Q: The target is a plasmid stabilization protein from Verrucomicrobiaceae: MRLTYTAEARMELVDAARYYRGCSQKLGREFKQQVEAAEDDILLHPEAWRPLDATYRRKLLRQFPYGLLYHEPEPGWIEIVAVMHLHREPDYWRRRVE

The starting binder is a nanobody: QLQLQESGPGLVKPSETLSLTCTVSGGSIDSEYNLWGWIRQPPGKGLEWIGHISANGLPLYEPSLENRVTISVDTSKNQFSLKLSSVTAADTAVYYCARHDIRLGSEHRGQGTLVTVSS

Where do they meet?

A: The nanobody's CDR1 and CDR2 loops lie against a mostly helical stretch of the target, from Tyr19 to Leu27. CDR3 reaches target Leu27, Gln63, Phe64, Pro65 and His87, while the framework covers target His85, His87 and Arg88. Numbering is sequential along each chain, with no antibody scheme. All structures and outcomes here are computed, so real binding may differ.

Q: The starting design is our reference. What happens with I102N, R103T and L104D in CDR3?

A: Binder Ile102 rests against target Leu27 and Phe64, and both it and Arg103 hydrogen-bond through their backbones to target Gln63. Binder Leu104 has no consistent partner. Predicted affinity falls sharply, and the variant cannot be placed reliably. A polar asparagine may suit that hydrophobic patch poorly, though any of the three substitutions could contribute.

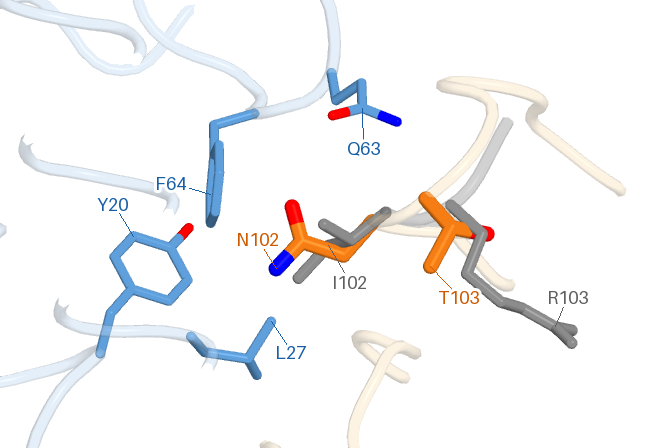
I102N and R103T are overlaid on the reference pose near target Leu27, Gln63 and Phe64, with old side chains gray, new ones orange and target residues blue. Here and below, any dashes link polar atoms that lie close in one sampled model; some don't hold up in repeat predictions, and the text doesn't count them.

Q: What about H100S alone?

A: Binder His100 touches target Pro65 and hydrogen-bonds to the backbone of neighbouring Gln63. With serine, predicted affinity falls. No dependable pose emerges, but serine is probably too short to cover the same surface.

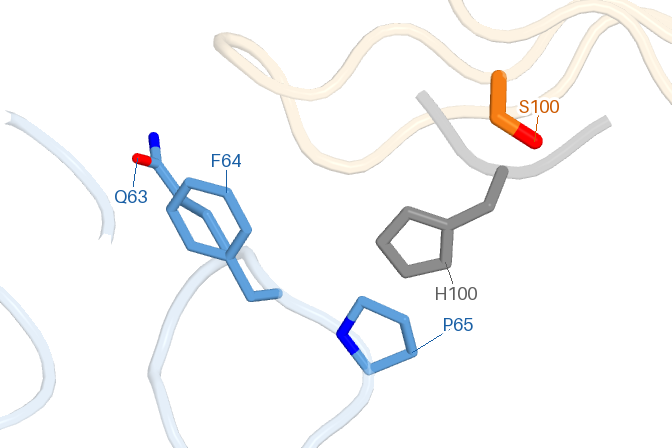
H100S is shown beside target Gln63, Phe64 and Pro65.

Q: And S54R with L58G, in CDR2?

A: Binder Ser54 grazes target Tyr19 and Cys23. Binder Leu58 nestles against target Tyr19, Gly22 and Cys23, its backbone hydrogen-bonded to that tyrosine. The pair brings a large fall in predicted affinity and an uncertain pose. Glycine may leave a gap, or arginine may crowd the helix.

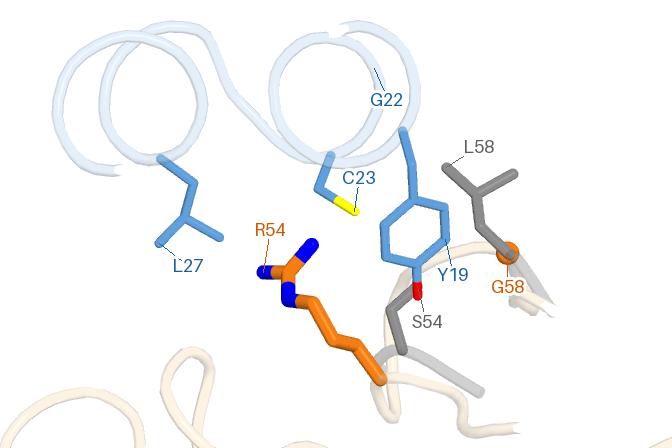
L58G and S54R appear with target Tyr19, Gly22 and Cys23.

Q: How does R103K fare?

A: Binder Arg103 holds target Gln63 through a backbone hydrogen bond. Predicted affinity rises, making this variant the reference. Lysine keeps both the bond and the positive charge, so the contacts do not explain the gain.

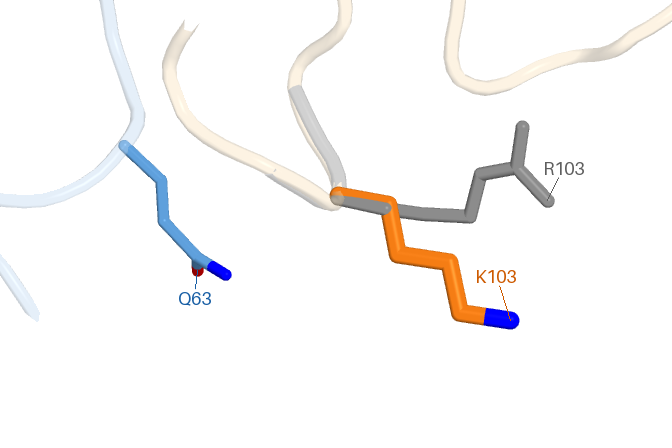
R103K is shown next to target Gln63.

Q: What comes of combining D30N, H100Y and I102L?

A: Binder Asp30, in CDR1, has no stable contact. Binder His100 meets target Gln63 and Pro65, and Ile102 meets target Leu27 and Phe64. Together the substitutions raise predicted affinity, and all are carried forward. Asn30 still lacks a partner, Leu102 covers the same patch, and Tyr100 lies against target Phe64 as well as Pro65. The larger ring plausibly helps, but its effect is not isolated.

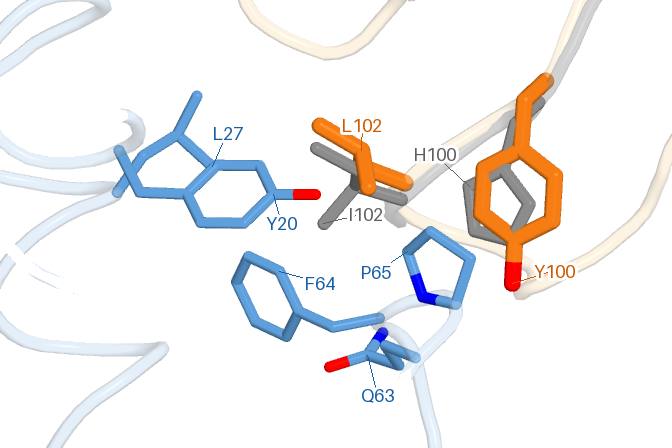
I102L and H100Y appear with target Leu27, Phe64 and Pro65.

Q: What do H52Q, L58T and L102Q do?

A: Binder His52, in CDR2, touches target Tyr19 and His85 and hydrogen-bonds to the tyrosine. The two leucines cover the target patches around Tyr19 and Phe64. Predicted affinity falls steeply, with no trustworthy pose. Making both hydrophobic contacts polar is a likely cause.

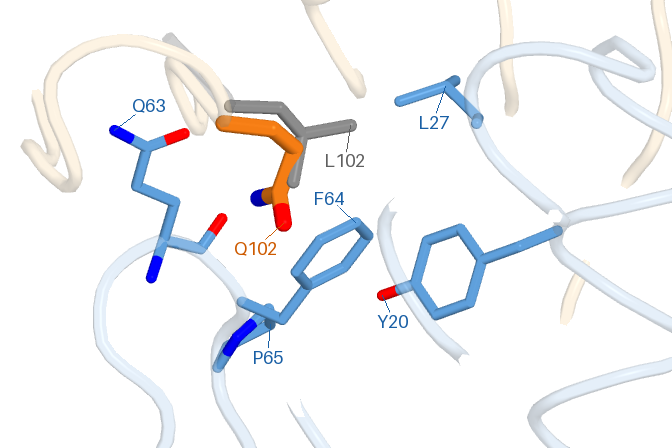
L102Q is shown among target Tyr20, Leu27 and Phe64.

Q: And S54T by itself?

A: In the reference, binder Ser54 contacts target Cys23. Predicted affinity is about unchanged, so serine stays. Threonine also reaches target Tyr19 and nearby contacts shift, but the extra methyl group apparently adds little overall.

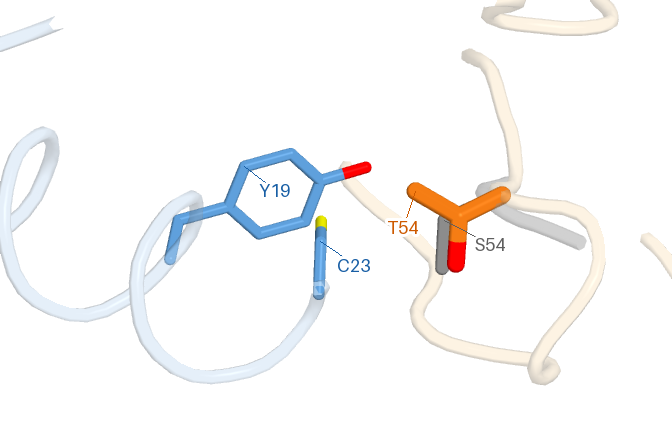
S54T is shown beside target Tyr19 and Cys23.

Q: What follows from L102I with E107R?

A: Binder Leu102 sits on target Leu27 and Phe64, while Glu107 in CDR3 hydrogen-bonds to target His87. Predicted affinity rises, and both substitutions enter the reference. Ile102 keeps the same partners, and binder Arg107 and Tyr100 lean on target His87. In the framework, Trp49 gains contact with target Arg88 and Glu62 bonds to the backbone of target Glu89, although binder His52 loses target Tyr19. A better fit along the target's His87 loop may explain the rise, but neither substitution can be credited alone.

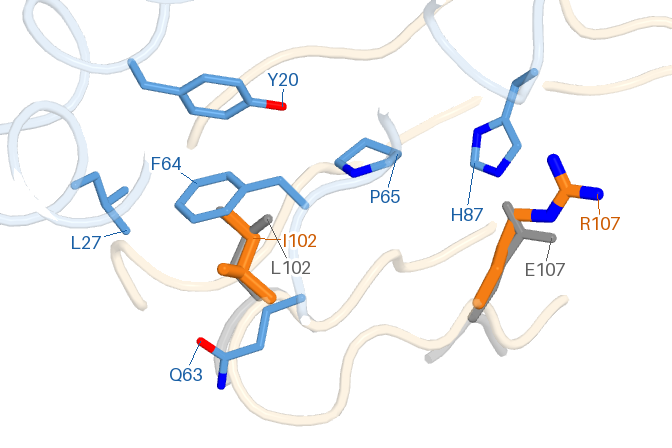
L102I and E107R appear with target Leu27, Phe64 and His87.

Q: How about I53Y, Y100L and R107H?

A: Binder Ile53 only brushes target Tyr19. Binder Tyr100 spans target Phe64, Pro65 and His87 and bonds to the Gln63 backbone, while binder Arg107 also touches that histidine. The fall in predicted affinity is large, and the pose is unresolved. Losing the ring at position 100 may matter, as may the added bulk at 53.

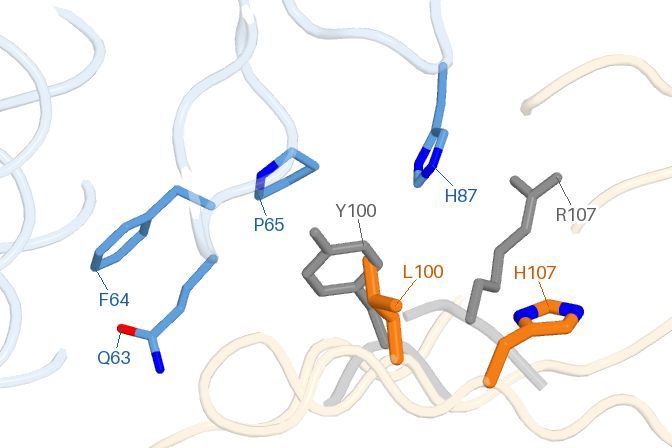
Y100L and R107H are overlaid on the reference pose near target Phe64, Pro65 and His87.

Q: What about the trial with H52M, N56V and K103N?

A: Binder His52 touches target His85, the Asn56 side chain bonds to the backbone of target Gly22, and the Lys103 backbone bonds to target Gln63. Predicted affinity falls far below the reference. There is no reliable pose to interpret, though valine's side chain cannot make asparagine's hydrogen bond.

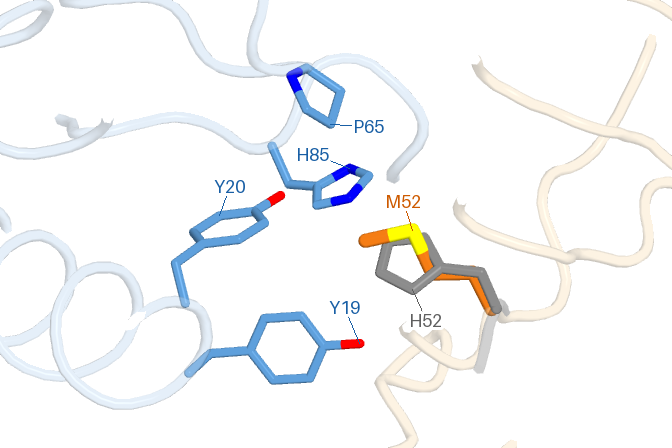
H52M is overlaid on the reference pose near target Tyr19 and His85.

Q: And H52P alone?

A: This replaces the binder ring that rests on target His85. Predicted affinity falls sharply, leaving the placement uncertain. Besides removing the ring, proline restricts the backbone and lacks an amide hydrogen, so it may distort the start of CDR2.

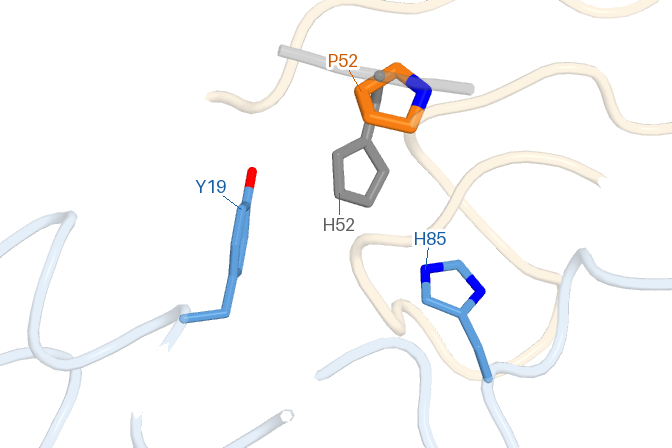
H52P is overlaid on the reference pose beside target Tyr19 and His85.

Q: What happens with L58I and R107E?

A: Binder Leu58 covers target Tyr19, Gly22 and Cys23, and Arg107 lies against target His87. Here predicted affinity falls. Ile58 misses target Cys23, although other CDR2 contacts form. Glu107 regains its bond to target His87, but binder Tyr100 loses that histidine and binder Glu62 loses target Glu89. This fits a preference for arginine at 107, without separating the two substitutions.

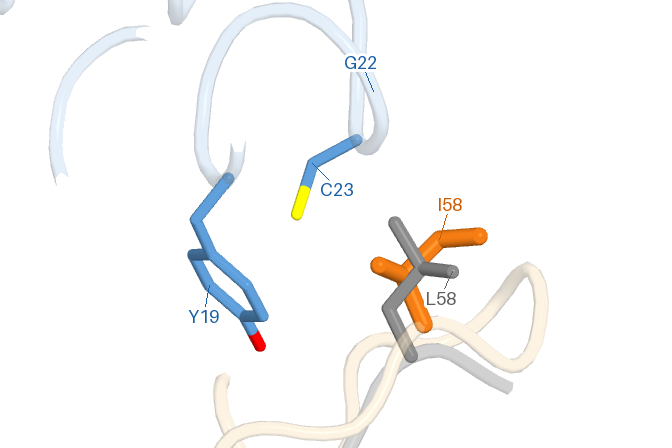
L58I is shown with target Tyr19, Gly22 and Cys23.

Q: What does L58Y do on its own?

A: It puts an aromatic ring where leucine meets those same three helix residues. The result is a large fall in predicted affinity. Binder Tyr58 keeps the backbone bond and touches target Tyr19 and Gly22, but not Cys23, which binder Ser54 and Asn56 now contact. The framework bond to target Glu89 also disappears. Leucine's shape seems to matter more than added size.

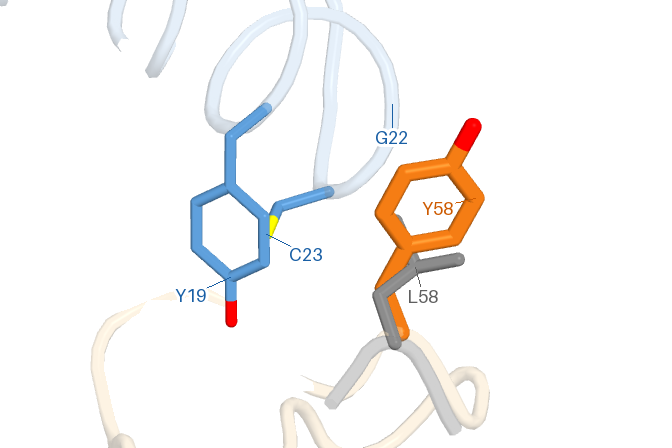
L58Y appears beside target Tyr19, Gly22 and Cys23.

Q: And I102F?

A: Binder Ile102 fits against target Leu27 and Phe64. With phenylalanine, predicted affinity falls steeply. The ring keeps both partners and adds target Gln63, but contacts shift elsewhere: binder Tyr33 loses target Leu27, and binder Trp49 loses target Arg88. The bulkier side chain may nudge the nanobody out of position.

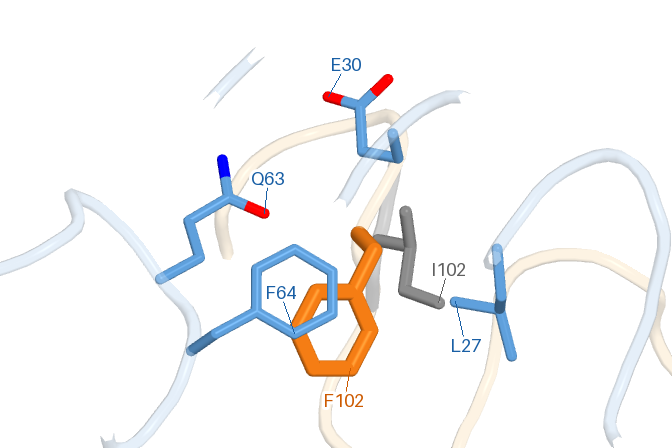
I102F is shown near target Leu27, Gln63 and Phe64, with the old binder overlaid on the new pose.

Q: How does L58R compare with the reference?

A: A charged side chain replaces the leucine on target Tyr19, Gly22 and Cys23. Predicted affinity falls a long way. Binder Arg58 keeps the backbone bond but no longer packs against target Tyr19, and contacts with target His87, Arg88 and Glu89 thin out. Flexible, polar arginine probably covers this patch less well.

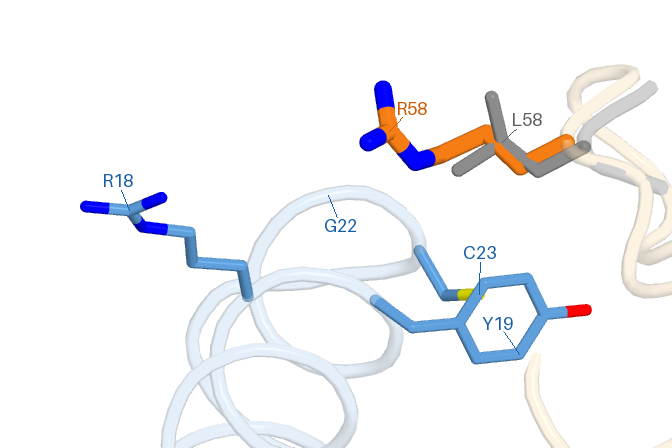
L58R is shown with target Arg18, Tyr19, Gly22 and Cys23.

Q: What about H52W, L58T and L60V together?

A: Binder His52 contacts target His85, while Leu58 and Leu60 of CDR2 both press on target Tyr19. Predicted affinity falls heavily, and no pose is convincing. Shortening both leucines may uncover the tyrosine, and tryptophan may be too large for its site.

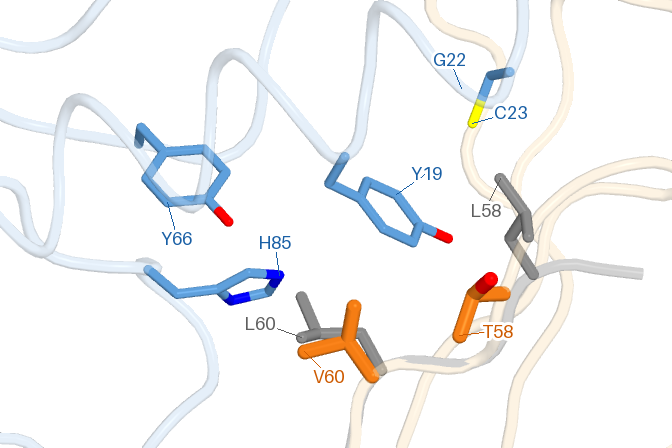
L58T and L60V are overlaid on the reference pose near target Tyr19, Cys23 and His85.

Q: And L35Y with L58W?

A: Binder Leu35, in CDR1, lightly touches target Tyr19, Tyr20 and Pro65, and Leu58 sits on the target helix. This trial gives a steep fall in predicted affinity. Two larger rings could crowd the interface, but the pose is too uncertain to tell.

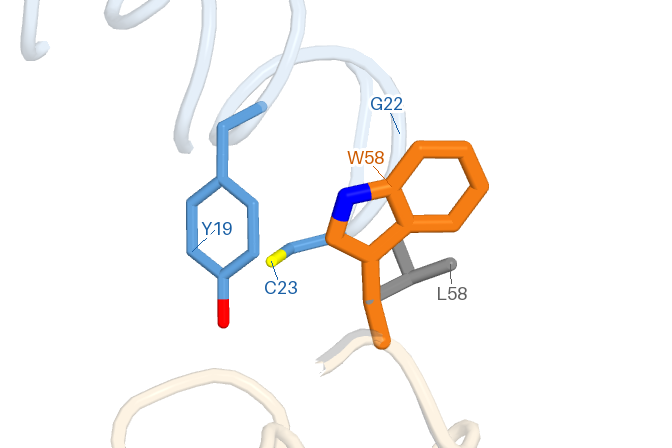
L58W is overlaid on the reference pose beside target Tyr19, Gly22 and Cys23.

Q: What is the effect of N56V with L58V?

A: Binder Asn56 bonds to the backbone of target Gly22, a residue that binder Leu58 also covers. Predicted affinity falls sharply. Val56 trades the bond for contact with target Cys23, while Val58 keeps target Tyr19 and Cys23 but misses Gly22. Bonds to target Ser24 and Glu89 go too, although binder His52 gains others. A looser hold around target Gly22 may be responsible.

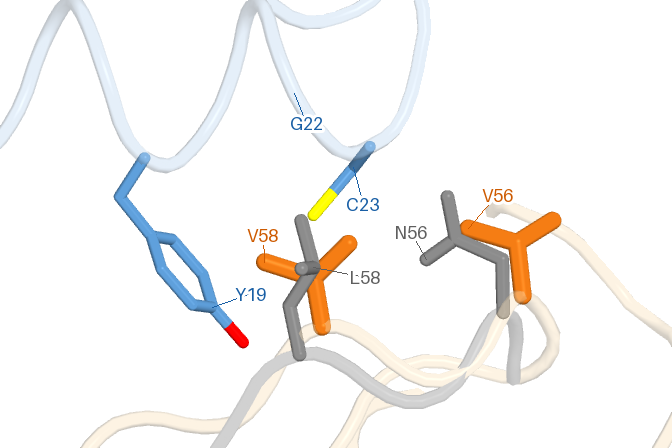
L58V and N56V appear with target Tyr19, Gly22 and Cys23.

Q: Which design ranks highest overall?

A: It is the reference carrying D30N, H100Y, R103K and E107R, with position 102 back at isoleucine. Its interface is modelled with confidence, and its predicted affinity is far above that of the start: QLQLQESGPGLVKPSETLSLTCTVSGGSINSEYNLWGWIRQPPGKGLEWIGHISANGLPLYEPSLENRVTISVDTSKNQFSLKLSSVTAADTAVYYCARYDIKLGSRHRGQGTLVTVSS

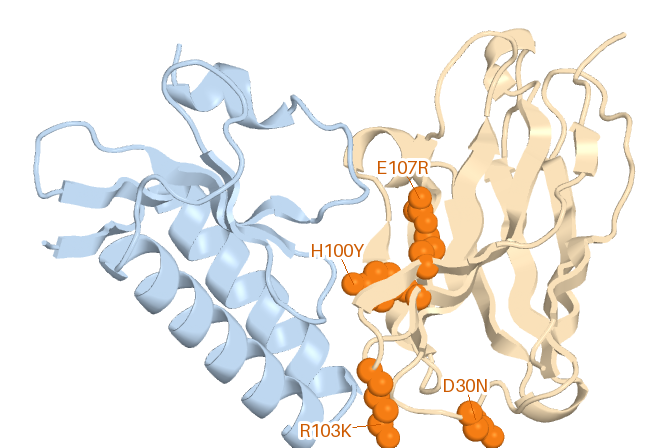
The whole complex shows the target in pale blue and the binder in pale orange, with side chains that differ from the start as orange spheres.

Q: What does this target want from a binder?

A: The predictions favor closely fitted hydrophobic side chains at two patches. Binder position 58 suits leucine, which covers target Tyr19, Gly22 and Cys23 together. Position 102 suits isoleucine or leucine against target Leu27 and Phe64.

Around these, they favor binder Tyr100 across target Phe64, Pro65 and His87, and Arg107 on target His87, though both gains come alongside other substitutions. Binder Lys103 is favored on its own, for unclear reasons. The best design also retains His52 on target His85 and Asn56 bonded to target Gly22, plus framework contacts that no trial tests directly.

The predictions argue against tyrosine or arginine at binder position 58, phenylalanine at 102, serine at 100 and proline at 52. Combined substitutions suggest, less directly, avoiding small or polar side chains at either hydrophobic patch.